# Side-chain substitutions in a minibinder against a Microcystis DUF4351 protein

## The starting design

The starting design was a helical minibinder of 91 residues, directed at a DUF4351 domain-containing protein from Microcystis. All complexes described here were modeled, and all binding outcomes are predictions rather than measurements.

Target sequence: MFGLSDLKQTRVYQEALAEGEERGLERGLERGLEQGLQEGERRVVENLLRVRFGELDPEIQAIISRILQLSPEEFTPLVLHCSKQELLKRFPPEKSRGN

Starting binder sequence: MEEERRRAREEVERLLREKFERALREEVSPEDRRFFELAFDRFLERSPSLIEGLAELYLASREGRYEEALEENVSSIIRFIFEVARRVRRR

Here is the predicted structure of the unmutated complex.
């Protein structure tokens, strides 16, 4: 059961939507798709990596954000065709000079 | 000679549409369907690079090795579109 503040908040939202319904819905949709597209792309990369390599170990988890800086057209061939070691080489951790 | 890629893009869009229509029928009342259809159309318009990547995955999956990844990606995209549409339509 909604409280009074929840009902008021729902009514205000519904009234705003009714007054700008068609245009507001389309703009809200466009904003939602834009804001959530990167999250959706992350899910795609995670799914591809999980199918290929099993669980997402910490090394792979650490580079997902860097992979996502590429467009899906760019990162999908890499995620499909590169081995785990090749991905880590292309997206190295920021530390360590080795030796 | 981009015929193979063009056919792959068309097949990816067909797969997306097929899964979308199935989910739409099962999860969305008829009165809300036009909005969810708008969300799907807008997603396709905004995601040409993702479609190209899925087309590459489709071509790779013909060997059977990546078929599961293709199915998981398509399903995740449909869920994402539904999450956005529901959030915008009502919270």
């Amino acid at each position: 059961m909604f409280g009074l503040s929840d009902l008021k908040q729902t009514r205000v939202y519904q009234e705003a939507l009714a007054e700008g319904e068609e245009r507001g819905l389309e703009r809200g949709l466009e904003r939602g798709l834009e804001q959530g597209l990167q999250e959706g792309e992350r899910r795609v990369v995670e799914n591809l990596l999980r199918v290929r390599f099993g669980e997402l170990d910490p090394e792979i988890q650490a580079i997902i954000s860097r992979i996502l800086q590429l467009s899906p057209e760019e990162f999908t061939p890499l995620v499909l065709h590169c081995s785990k070691q090749e991905l880590l080489k292309r997206f190295p951790p920021e530390k360590s000079r080795g030796n | 000679m981009e015929e193979e890629r063009r056919r792959a893009r068309e097949e990816v869009e067909r797969l997306l549409r097929e899964k979308f229509e199935r989910a739409l029928r099962e999860e969305v009342s008829p009165e809300d369907r036009r909005f969810f259809e708008l969300a799907f159309d807008r997603f396709l318009e905004r995601s040409p690079s993702l479609i190209e990547g899925l087309a590459e995955l489709y071509l790779a999956s013909r060997e059977g090795r990546y078929e599961e990844a293709l199915e998981e990606n398509v399903s995740s995209i449909i869920r994402f579109i539904f999450e956005v549409a529901r959030r915008v339509r009502r919270r």

The binder lay along a largely helical target surface. From its helix 2, F35, L38, A39 and F43 covered target L25, L29 and L33, while R42 and R46 formed salt bridges with target E26 and E34. Binder helix 3 met target L48, P72, E73 and P77, and the following loop placed Y66 against target R52 and L80. Helix 4 ran back from target V44 to L25.

Each design was compared with its parent sequence, the best found up to that point. Substitutions always refer to the binder.

## The middle of the interface

The first design was R46N/S49G. In helix 2, R46 had paired with target E34, and in helix 3, S49 had rested on target P72 and shared a backbone hydrogen bond with E73. Predicted binding held steady, and the parent sequence was kept. N46 only grazed target L37, and G49 scarcely reached P72 and E73, suggesting that neither original side chain was essential.

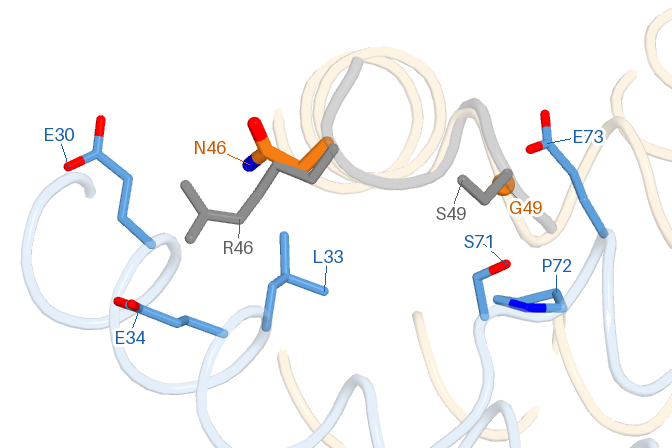
R46N/S49G near target E30, L33, E34 and S71 to E73, with old side chains in gray, new ones in orange and target residues in blue. Throughout, dashed lines are the polar contacts of just the one model drawn; only those that persist from model to model count as bonds in the text.

I77A shortened a helix 4 residue that had no consistent contact with the target. The variant performed worse than the parent sequence in the prediction and was dropped. It could not be placed on the target with confidence. Lost contacts did not explain this, although the isoleucine may have supported the binder's own helix packing.

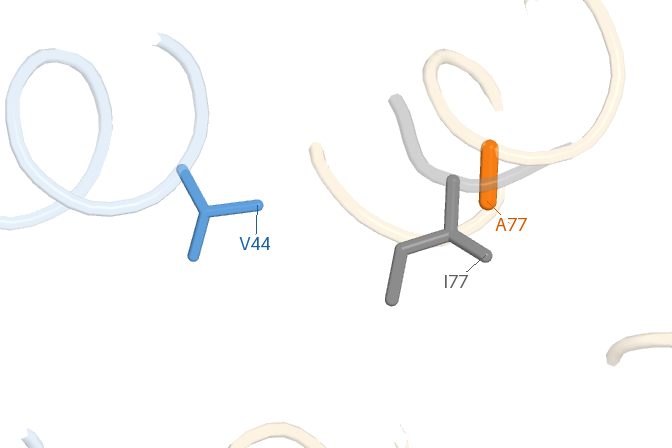
I77A beside target V44.

## The two ends of the interface

F35I/E68W changed a helix 2 residue lying on target L25 and L29, and a helix 4 residue with no stable contact. Modeling suggested essentially unchanged binding, so the parent sequence stayed. I35 covered the same leucines, and W68 reached target V51. An aliphatic side chain apparently could serve this leucine patch, at least in this pairing.

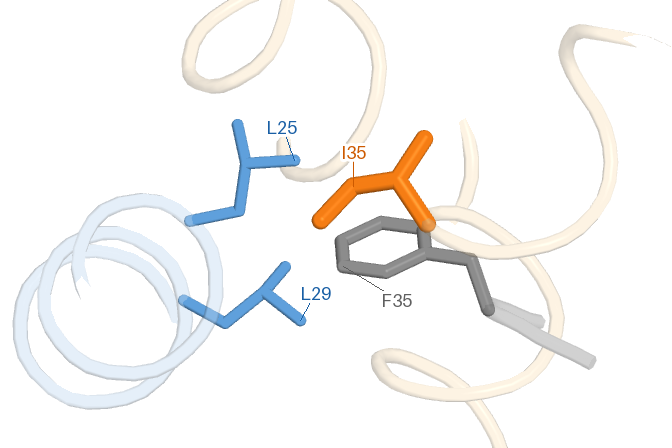
F35I with target L25 and L29.

Y66H replaced the loop tyrosine that lay against target R52 and L80. Predicted affinity weakened, and the substitution was not kept. H66 made only glancing contact with target V51 and R52 and no longer reached L80, although binder S49 gained a hydrogen bond to target E41. The smaller, more polar ring probably covered this site less well.

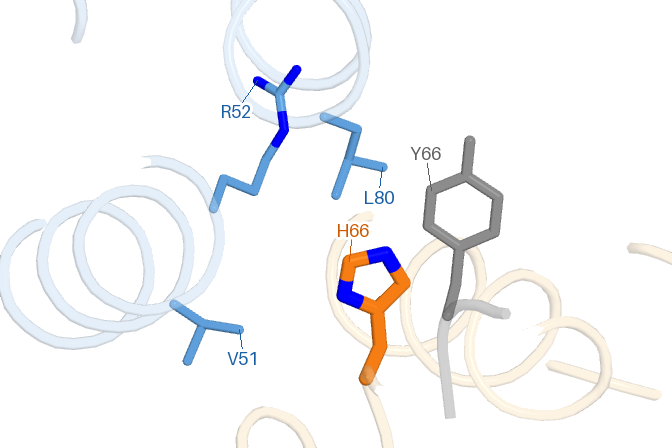
Y66H with target V51, R52 and L80.

F35Y/E83F added a hydroxyl to the ring on target L25 and L29 and replaced a helix 4 glutamate that lacked a regular contact. The pair seemed to hurt predicted binding and was discarded. No reliable binding arrangement emerged. A hydroxyl among leucines or an exposed phenylalanine could each have been costly, but their effects were not separated.

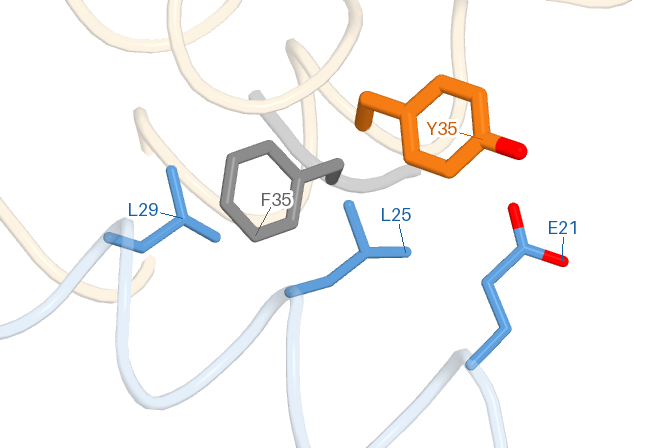
F35Y with target E21, L25 and L29.

## Helix 3 and its flanking contacts

S49P/E56Q altered two helix 3 residues, the serine at target P72 and E73 and the glutamate on target P77. In the model it looked like neither a better nor a worse binder, and the parent sequence remained. P49 lay against P72 and E73 without the backbone hydrogen bond, while Q56 touched T76 and P77. Proline was probably tolerated because the position lay near the start of the helix.

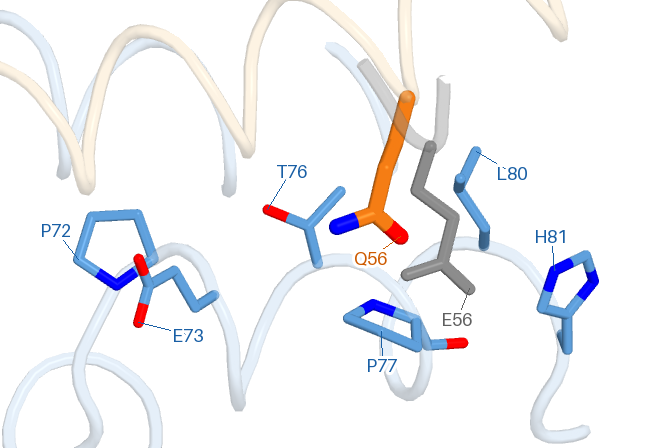
E56Q with target P72, E73, T76, P77, L80 and H81.

L38I/E52H changed a helix 2 leucine on target L29 and a helix 3 glutamate that sat against the like-charged target E73. Computed binding stayed level, and neither substitution was adopted. I38 kept the L29 contact, and H52 hydrogen-bonded to E73. Exchanging apparent repulsion for a hydrogen bond thus brought no net gain here, perhaps because water already screened the charges.

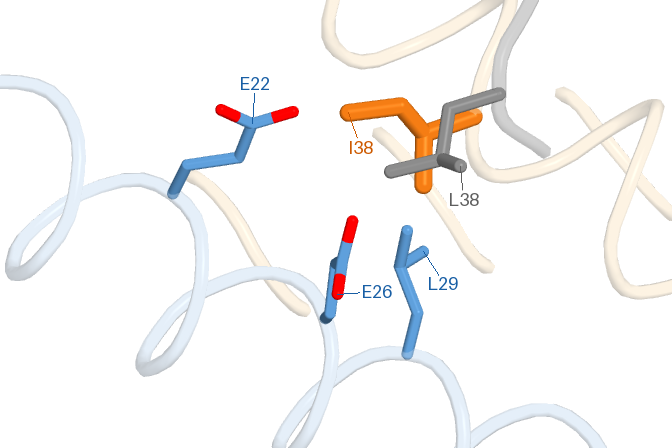
L38I with target E22, E26 and L29.

Y66F/R89I removed the hydroxyl from the ring on target R52 and L80 and replaced a helix 4 arginine that just brushed target L25. The variant was predicted to perform worse than the parent sequence and was set aside. Its position on the target was uncertain. The tyrosine hydroxyl may have mattered, but R89I could equally have been responsible.

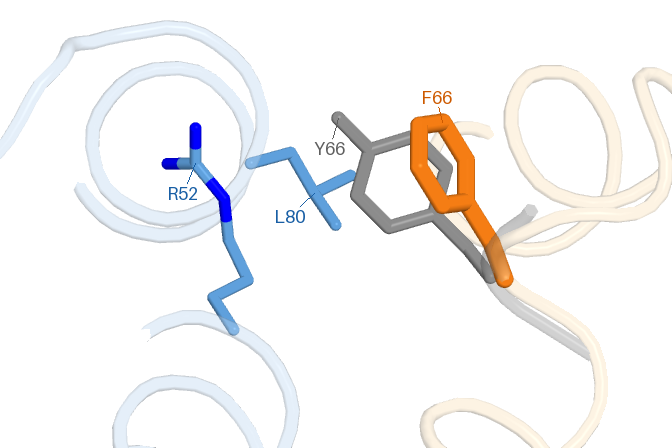
Y66F, overlaid on the parent pose, with target R52 and L80.

E56T/Y66I placed β-branched residues at the positions that had touched target P77 and target R52 and L80, respectively. The calculation suggested poorer binding, and the parent sequence was retained. The model again gave no dependable arrangement. Every replacement of Y66 had accompanied a predicted loss, consistent with a preference for tyrosine, although only Y66H tested the position alone.

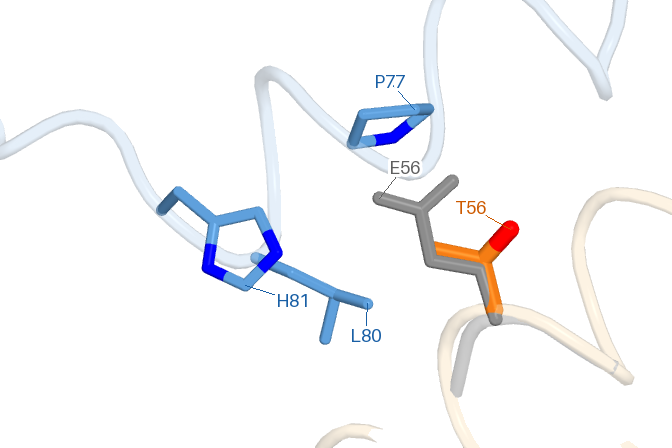
E56T, overlaid on the parent pose, with target P77, L80 and H81.

A39W/F80Y enlarged a helix 2 alanine on target L29 and added a hydroxyl to a helix 4 phenylalanine on target L33 and G36. Predicted affinity fell, and the design was abandoned. The complex could not be modeled with confidence. Tryptophan may have crowded a space suited to alanine, but a cost from Y80 could not be excluded.

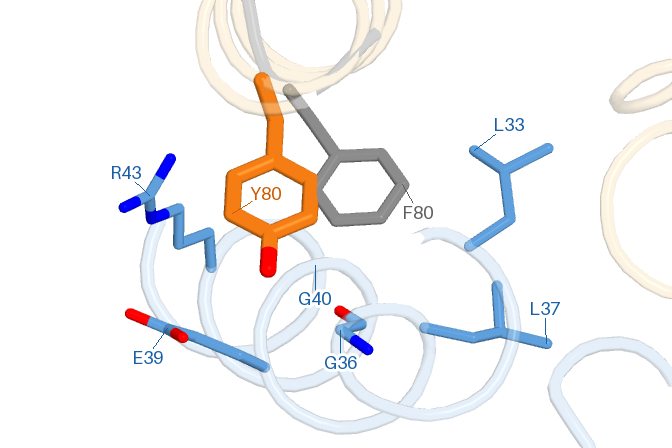
F80Y, overlaid on the parent pose, with target L33, G36, L37, E39, G40 and R43.

## The faces of helices 3 and 4

E56L replaced the helix 3 glutamate on target P77 with a nonpolar residue. It appeared to help predicted binding, and this design became the parent sequence. L56 still lay on P77. Elsewhere, binder S49 gained hydrogen bonds to target S71 and the E73 backbone, binder I77 reached target V44, and binder F80 lost contact with target L33. Since the earlier design containing glutamine had been neutral, the benefit probably came from nonpolar packing against the proline ring more than from removing the charge.

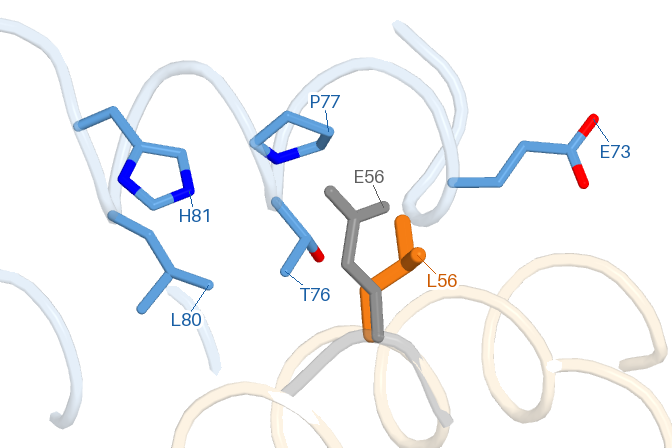
E56L with target E73, T76, P77, L80 and H81.

L57V/F80R shortened the helix 3 residue on target L48 and put a charge in place of the helix 4 ring, which now lay over target G36 and G40. The variant looked like a better binder in the model, and both substitutions joined E56L in the parent sequence. V57 kept the L48 contact, while R80 lay against target E39 and formed a salt bridge with it, despite the nearby positive charge of target R43.

Binder S47 and L50 also gained contact with target L37, and L56 with target T76. Binder R42 lost a salt bridge to target E30, S49 its backbone-to-backbone hydrogen bond with target E73, and S76 a hydrogen bond to target N47. The new charge pair was a plausible source of the gain, but the smaller valine may also have let the helices settle differently.

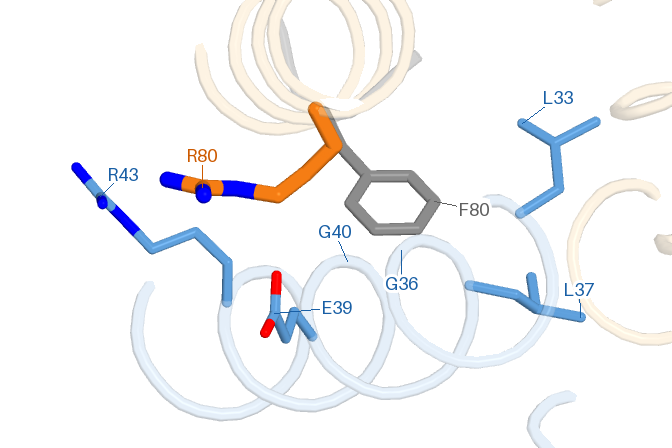
F80R with target L33, G36, L37, E39, G40 and R43.

V57E/E72Y changed the valine on target L48 and a helix 4 glutamate resting on target N47. Predicted binding was about the same, so the parent sequence stood. Both new residues kept those partners. The backbone of binder A69 gained a hydrogen bond to N47, while binder L56 lost target T76. Position 57 seemed permissive, possibly because the methylene groups of glutamate could still rest on L48.

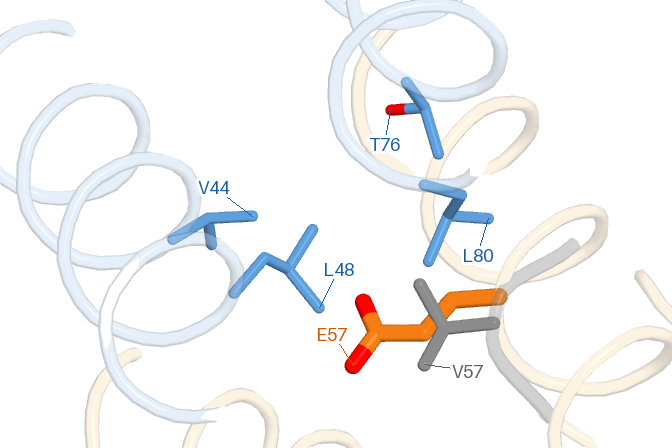
V57E with target V44, L48, T76 and L80.

L50F/E72D enlarged a helix 3 leucine lying between target L37 and P72 and shortened the glutamate on target N47. The variant was predicted to outperform the parent sequence, and both substitutions were carried forward. F50 left P72 and spread across target L37, G40, E41 and V44. D72 formed a salt bridge with target R43 and a hydrogen bond to N47. Binder A60 reached target L80, binder R65 reached target V51, and binder R80 shifted its packing from target E39 to G36.

The ring probably filled the hollow left by the absence of a side chain at target G40, while aspartate may have held its charge in a more useful place. Neither substitution was tested alone.

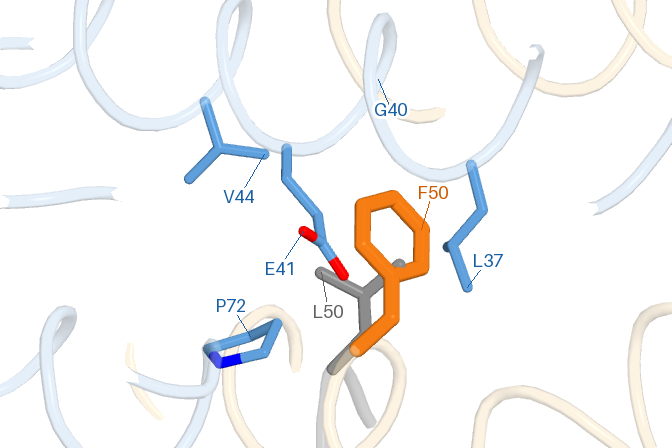
L50F with target L37, G40, E41, V44 and P72.

## Helices 2 and 3

R46N was next made on its own, replacing an arginine that now lay against target E30 and formed a salt bridge with it. Modeling indicated little change in binding, and R46 was retained. N46 made only slight contact with target L37, but binder R42 took up a salt bridge with E30. The neighboring arginine may therefore have compensated.

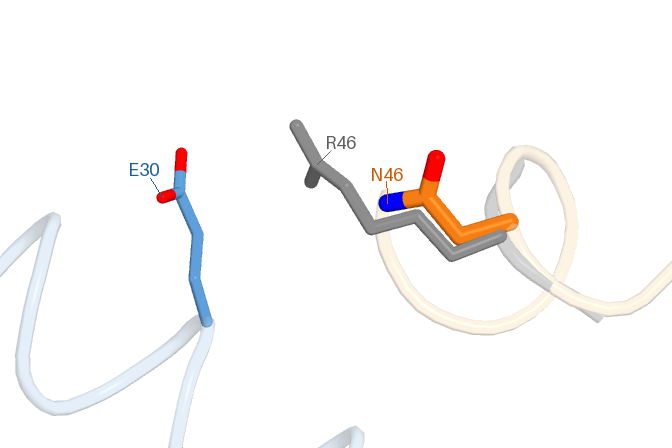
R46N beside target E30.

L56R/V57L replaced the leucine on target T76 and P77 and restored the original residue on target L48. Predicted affinity dropped sharply, and the design was rejected. R56 and L57 touched the same target residues as their predecessors, and binder N73 gained a hydrogen bond to the backbone of target V44, so the contacts alone did not explain the loss. A charge on the surface around P77 was a likely cost, given the benefit of E56L, but L57 may also have fitted poorly alongside the other adopted substitutions.

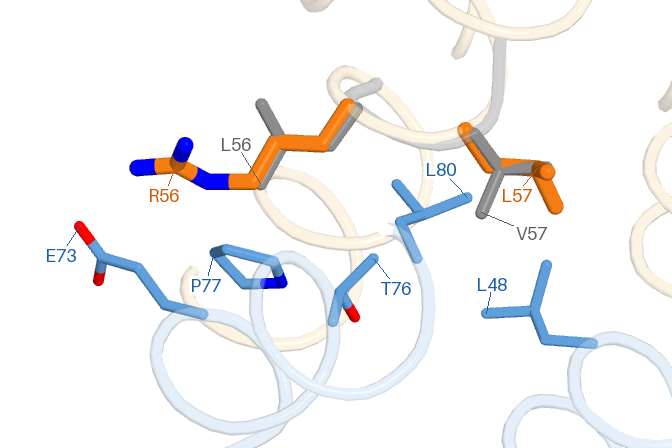
L56R/V57L with target L48, E73, T76, P77 and L80.

## The resulting complex

The best design carried L50F/E56L/L57V/E72D/F80R. It was predicted to bind far better than the starting design, and its interface was modeled with confidence.

Final binder sequence: MEEERRRAREEVERLLREKFERALREEVSPEDRRFFELAFDRFLERSPSFIEGLALVYLASREGRYEEALEDNVSSIIRRIFEVARRVRRR

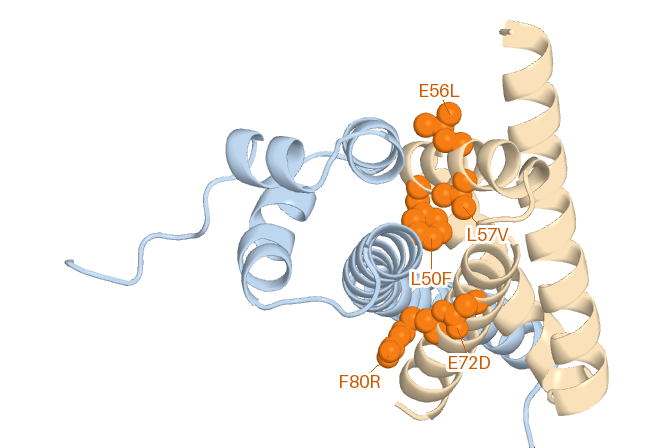
The final complex, with the target in pale blue, the binder in pale orange and the side chains that differ from the start as orange spheres.

## What the target wants from a binder

The predictions favored broad nonpolar coverage of the target's helices. Binder F35, L38, A39, F43, I81, V84 and V88 covered the stretch from target L25 to L37, and F50 extended this over G40 to V44. Leucine at binder position 56, against target T76 and P77, was the only substitution shown to improve the prediction by itself. Tyrosine was preferred at position 66, where it lay against target L48, V51, R52 and L80.

Charged residues were favored where they met a complementary partner, with binder R80 at target E39 and binder D72 at target R43 and N47, although each arrived with a second substitution. Binder positions 46, 49, 52 and 57 appeared more tolerant.

The predictions argued against replacing binder Y66 or trimming I77 to alanine, even though I77 had no consistent target contact at the start. On evidence from paired substitutions only, they also discouraged arginine at position 56, tryptophan at position 39, and the combination of tyrosine at 35 with phenylalanine at 83.